# Design review: a minibinder for an Actinomycetes ester cyclase

The target was an ester cyclase from Actinomycetes.

Target sequence: MTDDHAVEQANAEITRRWFTGGWTTDPDMADDVFSPQFRTNGLLVGVRGPLETVRRRLAAFPDLETEIEDLISAADKVVVRVRWTGTQTGDYSGVPAGGKRVEVRVMSIWRFAEGKVVDNWTIQDQFSLLQQTGYLSQDLTTAQGRRYAAAD

Starting binder sequence: MSKREEFVEEVSKAAKILTGEDLQDFLIQFVGYANQLGFDLEDAIKDLVKKIDLSDEEKKELLDKLNEIKDKYFN

A model of the two together, with the target as the first chain:
Amino acid sequence: MTDDHAVEQANAEITRRWFTGGWTTDPDMADDVFSPQFRTNGLLVGVRGPLETVRRRLAAFPDLETEIEDLISAADKVVVRVRWTGTQTGDYSGVPAGGKRVEVRVMSIWRFAEGKVVDNWTIQDQFSLLQQTGYLSQDLTTAQGRRYAAAD
Amino acid sequence: MSKREEFVEEVSKAAKILTGEDLQDFLIQFVGYANQLGFDLEDAIKDLVKKIDLSDEEKKELLDKLNEIKDKYFN
Repeated sequence: MTDDHAVEQANAEITRRWFTGGWTTDPDMADDVFSPQFRTNGLLVGVRGPLETVRRRLAAFPDLETEIEDLISAADKVVVRVRWTGTQTGDYSGVPAGGKRVEVRVMSIWRFAEGKVVDNWTIQDQFSLLQQTGYLSQDLTTAQGRRYAAAD
Repeated sequence: MSKREEFVEEVSKAAKILTGEDLQDFLIQFVGYANQLGFDLEDAIKDLVKKIDLSDEEKKELLDKLNEIKDKYFN
């Protein structure tokens, strides 16, 4: 019988190493973590996909920090709730730099095969990101949320 | 300007610049927030598509995508 607990722990350790910033000091780490056949939301991106994601964030947010808020490892999957922060001093996804500090949450499910990540199903809170940069009004949802509670 | 018109006007700014998965994530959130805010989803979707400067073919694709999200999560 395979020791499933040991595999789950190893997968969790790989995930923590990536998200706690190992990629910032060892760009070759991506080859150890991700499969050349790695897919994000069904799209084949390989090892370069995750590197491009973090490099794009770092270019716009040079003080980028990432924190795992929650991690669940079970079977061949790791589920993470991740928070990244930074001050936007460069343009990001067409949004001009406004010098605003952001705190962005991402939910991801990673599937492992033979010690490497082969699939990522992920979603980022884009509304909150754009509201925090000042590109979208922060009032879009706040007053309406209170109104819904009152209107019951 | 109505609350729906204000919401859609702001959202259209982001929809015009986002691409790929960023746009996909954003459109799912748009439908979700429009629903949470109590707007008629069909009207909000039509308003968004109308505000974006796209060809008729591109508008149809966007409309179909937004209605797919609406039907999947809110019907």

All structures and binding effects described here were computed, not measured.

## Design 1: p.Ala14Met/p.Leu37Gln

In the starting binder, Ala14 in helix 1 rested against target Leu136, while Leu37 in helix 2 lay against target Gln144 and hydrogen-bonded to it through its own backbone. Changing them to methionine and glutamine was predicted to be very harmful. No reliable binding mode emerged. Methionine may have crowded a space suited to alanine, but neither change was tested alone.

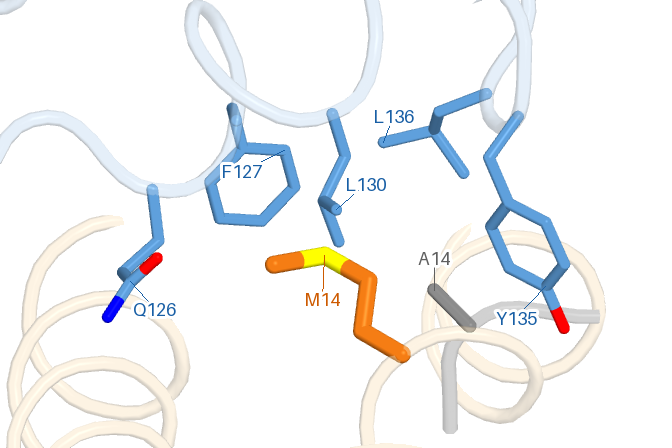
Binder change p.Ala14Met, with the old side chain in gray, the new one in orange, and target residues including Phe127, Tyr135 and Leu136 in blue. Here and below, any dashes link polar atoms that lie close in one sampled model; some don't hold up in repeat predictions, and the text doesn't count them.

## Design 2: p.Val11Glu/p.Ala14Tyr/p.Leu18Phe/p.Asp25Phe

Binder Val11 and Ala14 contacted target Phe127 and Leu136, respectively, and the binder's loop residue Leu18 grazed target Ser93 and Leu130. In helix 2, Asp25 met target Ile123 and hydrogen-bonded to the backbone of target Gln124. Replacing all four was computed to be strongly unfavorable, leaving the binder's placement uncertain. Plausible causes included a charge beside an aromatic ring, excess bulk and the loss of a hydrogen-bond acceptor.

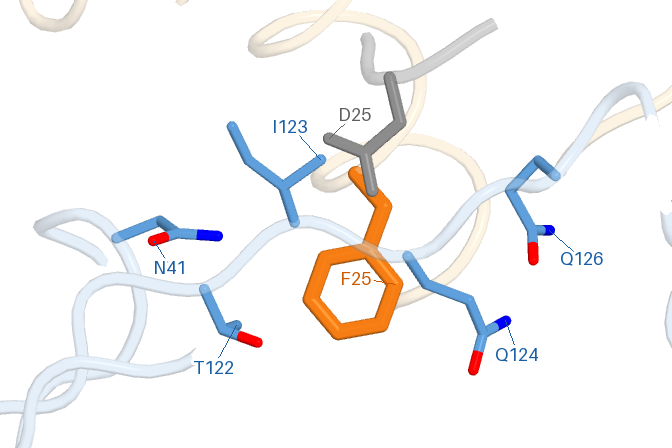
Binder change p.Asp25Phe beside target Asn41, Thr122, Ile123, Gln124 and Gln126.

## Design 3: p.Phe39Trp

Binder Phe39, a loop residue without lasting target contact, became tryptophan. This was predicted to diminish binding sharply, and the starting design remained the best so far. The complex could not be modelled with confidence, and the contacts offered no explanation.

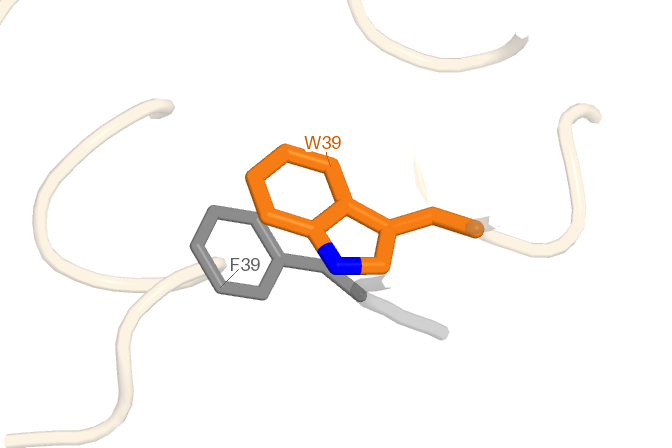
Binder change p.Phe39Trp, with no target residue near enough to show.

## Design 4: p.Gln29Arg/p.Gln36Glu/p.Leu37Gln/p.Gly38Gln

Binder Gln29 in helix 2 nestled against target Asp125 and Phe127, hydrogen-bonding to Asp125 and to the backbone of Gln126 and Phe127. Farther along, binder Gln36 met target Tyr148, while binder Leu37 and, faintly, Gly38 met target Gln144. The combination was predicted to be very harmful. It gave no dependable complex. Arginine might have complemented the charge of target Asp125, but perhaps could not replace an amide that both donates and accepts hydrogen bonds. The other changes may also have mattered.

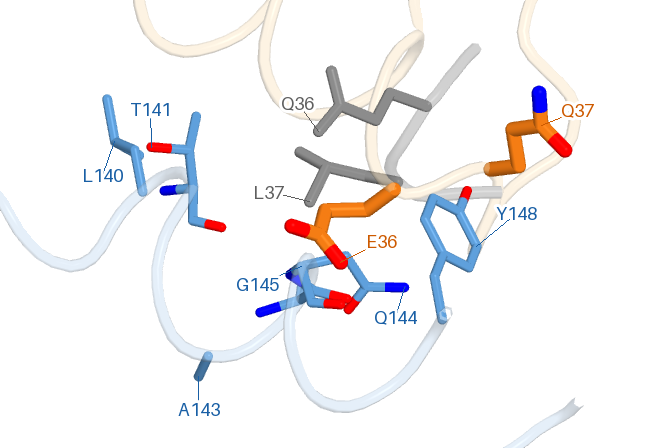
Binder changes p.Leu37Gln/p.Gln36Glu, overlaid on the earlier design's pose, near target Leu140, Gln144 and Tyr148.

## Design 5: p.Gln24Arg

Binder Gln24 in helix 2 had no persistent partner on the target. Arginine here was predicted to boost binding, and the change was carried forward. Arg24 lay against target Asn41 and hydrogen-bonded to the backbone of target Thr122, although binder Gln36 lost its packing against target Tyr148. The longer side chain probably brought its hydrogen-bond donors within reach of a backbone carbonyl.

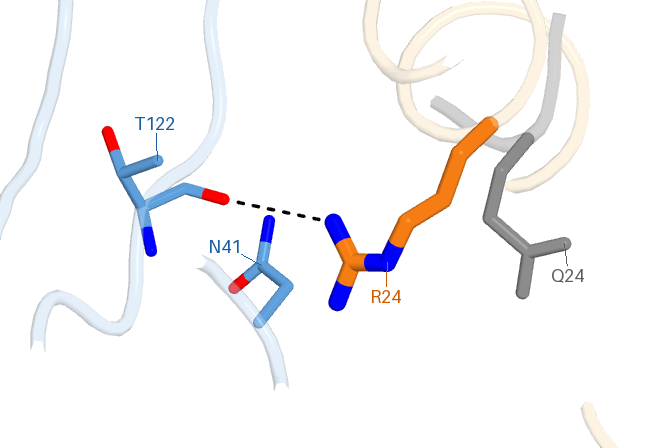
Binder change p.Gln24Arg with target Asn41 and Thr122.

## Design 6: p.Glu10Ser/p.Phe26Leu/p.Ile28Leu/p.Gln36Ile

Binder Glu10 in helix 1 contacted target Leu136 and Leu140 and hydrogen-bonded to the backbone of target Ser137. In helix 2, Phe26 covered target Gln126, Phe127, Leu130 and Leu136, Ile28 met target Ile123, and Gln36 brushed target Thr141. The design was computed to be unfavorable relative to design 5.

Ser10 retained only target Leu140, and Leu26 only target Gln126 and Phe127. Leu28 still met target Ile123, whereas Ile36 had no stable partner. Binder Lys13 also lost its hydrogen bonding to target Tyr135. Despite some new contacts elsewhere, the smaller residues at positions 10 and 26 may have left the hydrophobic surface less well covered.

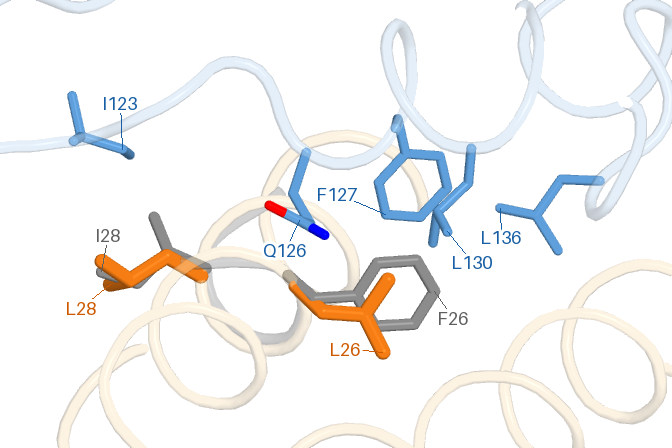
Binder changes p.Phe26Leu/p.Ile28Leu among target Ile123, Gln126, Phe127, Leu130 and Leu136.

## Design 7: p.Ala14Asp/p.Ile17Val/p.Asp25Val/p.Leu37Met

In binder helix 1, Ala14 touched target Leu136, and Ile17 touched target Gly94, Val95 and Tyr135. Binder Asp25 engaged target Ile123 and Gln124, while Leu37 now only skimmed target Leu140, Thr142 and Arg146. Together, the changes were predicted to diminish binding greatly. No convincing arrangement was found. A carboxylate beside target Leu136, or the loss of Asp25's hydrogen bond, could have been responsible.

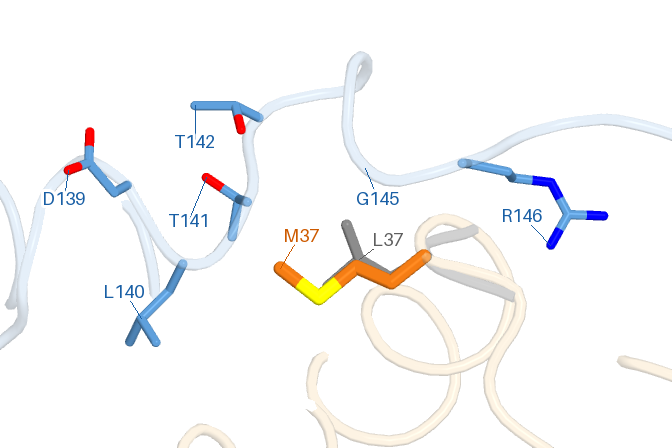
Binder change p.Leu37Met, overlaid on the earlier design's pose, near target Leu140, Thr142 and Arg146.

## Design 8: p.Arg24Lys/p.Gln29Glu/p.Phe30Thr/p.Leu37Pro

All of these changes fell in binder helix 2. Arg24 engaged target Asn41 and Thr122, Gln29 bonded to target Asp125 and the adjoining backbone, Phe30 leaned on target Phe127, and Leu37 made only glancing contact. The result was computed to be highly unfavorable, with no trustworthy placement. Glutamate may have repelled target Asp125, while threonine removed an aromatic ring and proline could have distorted the helix end.

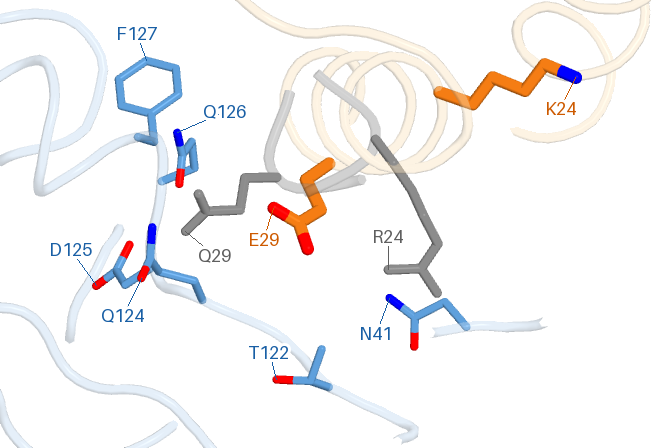
Binder changes p.Gln29Glu/p.Arg24Lys with target Asn41, Thr122, Asp125 and Phe127.

## Design 9: p.Leu37Met/p.Ile52Val

Binder Leu37 grazed target Leu140, Thr142 and Arg146, and the binder's loop residue Ile52 made no sustained contact. The pair was predicted to be helpful and joined Arg24 in the best design so far. Met37 lightly touched target Leu140 and Gln144, Val52 stayed unengaged, and binder Phe7 gained contact with target Phe127. A subtle repositioning was possible, but neither change could be credited separately.

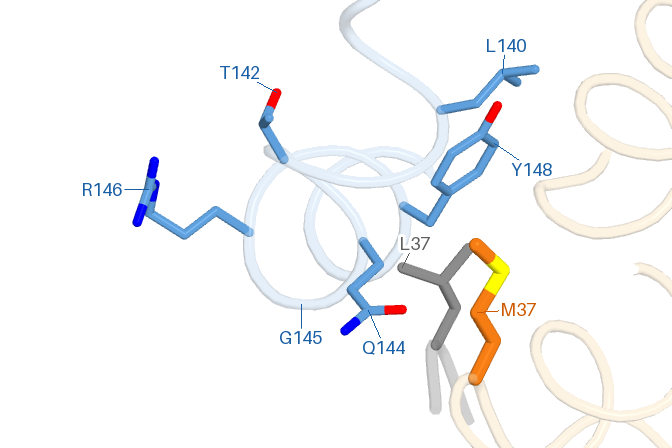
Binder change p.Leu37Met near target Leu140, Thr142, Gln144 and Arg146.

## Design 10: p.Phe39Trp

Binder Phe39, still without a regular target partner, was changed to tryptophan in design 9. The change was predicted to be very harmful. Trp39 did not engage the target either. Binder Lys13 gained contact with target Leu136, but binder Glu21 lost target Thr40, and Arg24 lost its bond to target Thr122. These shifts suggested an indirect effect, though its cause was unclear.

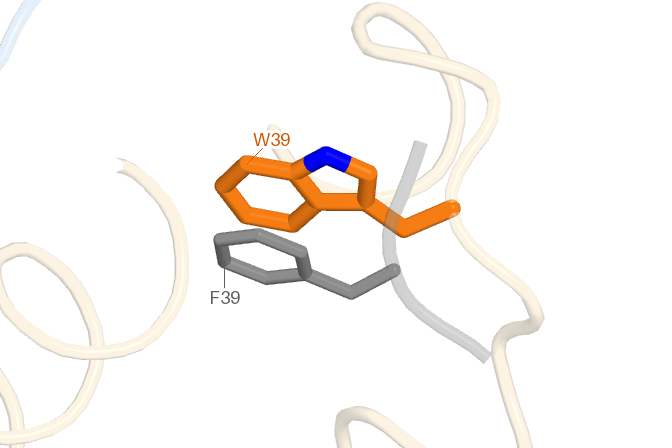
Binder change p.Phe39Trp, with no target residue within drawing distance.

## Design 11: p.Arg24Gln/p.Phe30Trp

Binder Arg24, which contacted target Asn41 and Thr122, reverted to glutamine, and binder Phe30, against target Phe127, became tryptophan. Compared with design 9, this was computed to be strongly unfavorable. The binding mode was unresolved. Design 5 suggested that losing arginine contributed, and the larger ring may have added crowding.

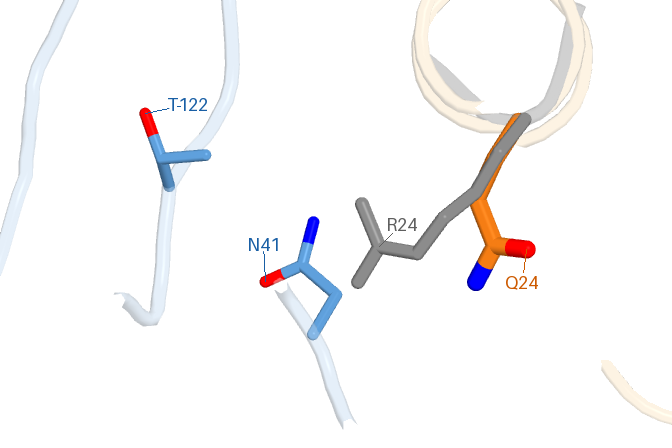
Binder change p.Arg24Gln with target Asn41 and Thr122.

## Design 12: p.Glu9Lys/p.Val11Leu/p.Asn35Lys/p.Phe39Trp

Of these binder residues, only Val11 had a consistent partner, target Phe127. Glu9 in helix 1, Asn35 in helix 2 and Phe39 in the loop had none. The combination was predicted to boost binding over design 9, and all four changes were kept.

Leu11 reached both Phe127 and Leu140 of the target, while the other new residues remained unengaged. Binder Glu10 gained packing against target Ser137, and binder Asp22 a hydrogen bond to target Gln126. Meanwhile, binder Phe7 and Phe30 lost target Phe127, and binder Phe26 lost target Leu136. Leucine's longer reach may have helped, but it was not isolated. The contacts did not explain why Trp39 was tolerated here after being predicted harmful alone.

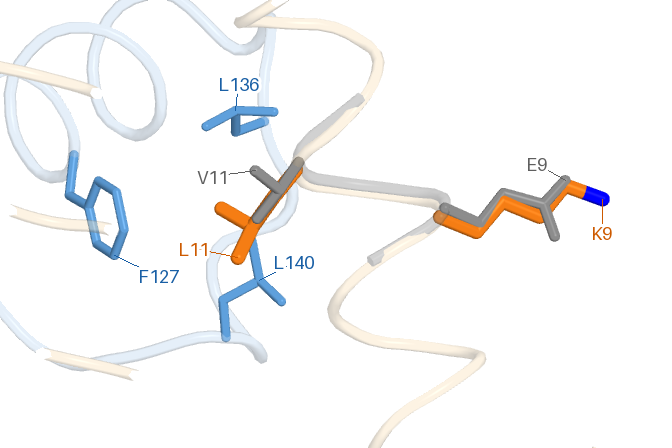
Binder changes p.Val11Leu/p.Glu9Lys with target Phe127, Leu136 and Leu140.

## Design 13: p.Ile17His

Binder Ile17 sat against target Gly94 and Tyr135. Histidine in its place was predicted to be very harmful relative to design 12. His17 kept contact with target Gly94 and hydrogen-bonded to target Tyr135. Although some packing appeared elsewhere, binder Lys13 lost the bond from its backbone to target Tyr135, Glu10 its packing against target Ser137, and Leu11 its contact with target Leu140. The polar ring seemed a poor substitute for aliphatic packing, even with a new hydrogen bond.

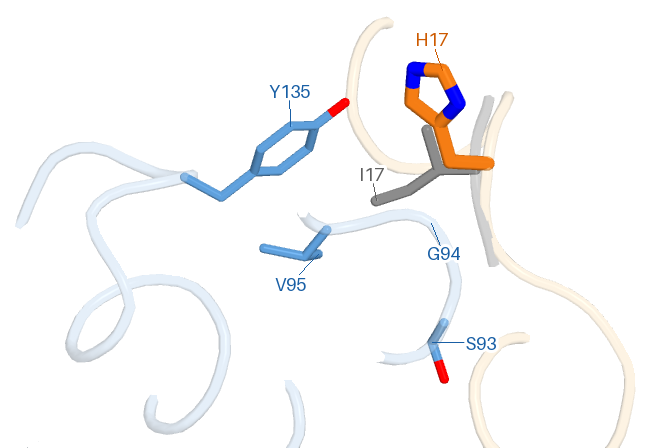
Binder change p.Ile17His beside target Ser93, Gly94, Val95 and Tyr135.

## Design 14: p.Ile17Lys

The same binder isoleucine, against target Gly94 and Tyr135, became lysine. This was predicted to diminish binding severely, and no credible complex was obtained. Together with the histidine result, it suggested that this site preferred a nonpolar side chain.

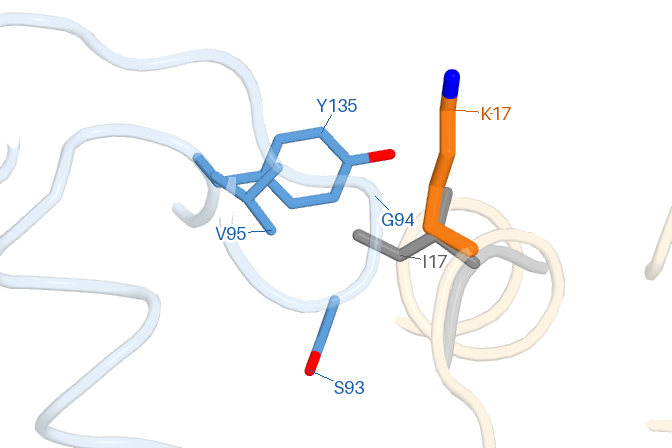
Binder change p.Ile17Lys beside target Ser93, Gly94, Val95 and Tyr135.

## Design 15: p.Lys13Arg/p.Glu21Thr

Binder Lys13 in helix 1 lay along target Tyr135 and hydrogen-bonded with it, while Glu21 in helix 2 hydrogen-bonded to target Asn41. The pair was computed to be unfavorable. Arg13 preserved the interactions with target Tyr135, but Thr21 merely brushed target Thr40 and Asn41. Binder Phe7 and Leu11 traded target Leu140 for other hydrophobic partners. Threonine was perhaps too short to keep the bond, although arginine could also have shifted helix 1.

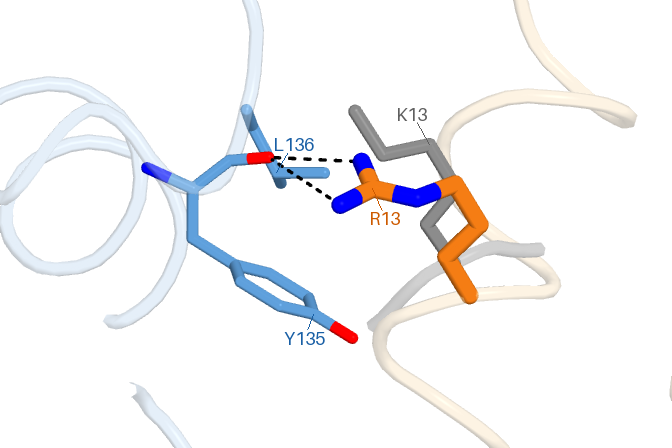
Binder change p.Lys13Arg with target Tyr135 and Leu136.

## Design 16: p.Gln29Phe/p.Gln36Phe

Binder Gln29 hydrogen-bonded to target Asp125 and the backbone of Gln126 and Phe127, whereas binder Gln36 only grazed target Tyr148. Phenylalanine at both positions was predicted to be very harmful. The binder could not be placed reliably. Losing the hydrogen bonds at position 29 was the likelier cause, though the changes were not separated.

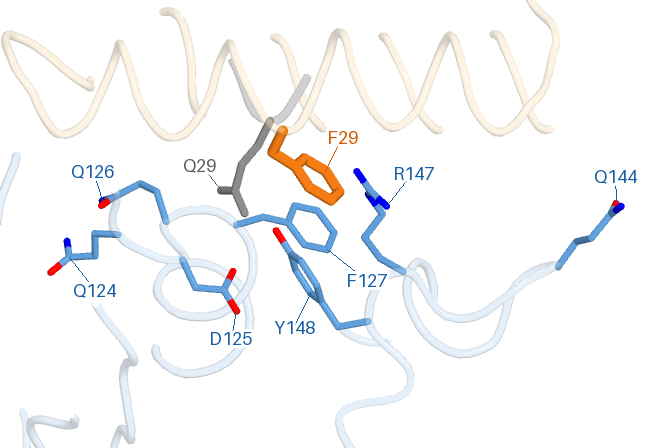
Binder change p.Gln29Phe with target residues including Gln124, Asp125, Gln126 and Phe127.

## The resulting binder

Design 12 was the best overall, carrying p.Glu9Lys/p.Val11Leu/p.Gln24Arg/p.Asn35Lys/p.Leu37Met/p.Phe39Trp/p.Ile52Val. It was computed to be far more favorable than the start, with a confidently predicted interface.

Final binder sequence: MSKREEFVKELSKAAKILTGEDLRDFLIQFVGYAKQMGWDLEDAIKDLVKKVDLSDEEKKELLDKLNEIKDKYFN

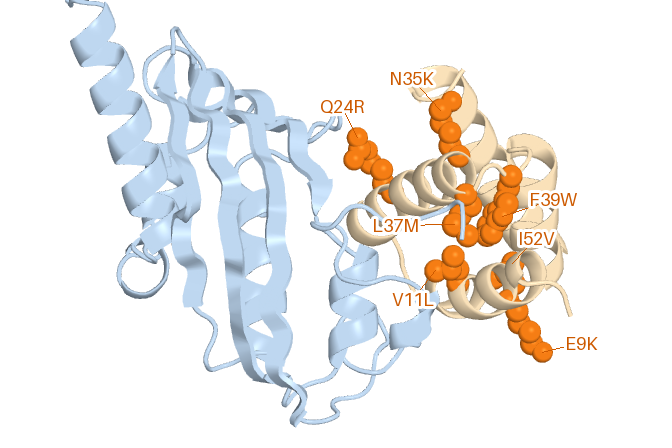
The whole final complex, with the target in pale blue, the binder in pale orange and side chains that differ from the start as orange spheres.

## What the predictions favored

The predictions favored nonpolar cover for target Phe127, Leu136 and Leu140, supplied by binder Phe7, Leu11, Ala14, Phe26 and Tyr33. They also favored aliphatic Ile17 against target Gly94 and Tyr135.

Polar binder residues surrounded this patch. Glu10 bonded to the backbone of target Ser137, Lys13 to target Tyr135, and Glu21 to target Asn41, while Asp22 formed a salt bridge with target Arg56. Binder Arg24, Asp25 and Gln29 bonded along the target backbone from Thr122 to Phe127. Arginine at position 24 was the only change predicted to help on its own.

The clearest things to avoid were histidine or lysine at binder position 17. Designs that enlarged Ala14, shrank Phe26 or replaced Asp25, Gln29 or Phe30 were also disfavored, though always with other changes present. Trp39 was disfavored alone but accepted in combination, so even positions outside the interface needed to be judged in the context of the whole binder.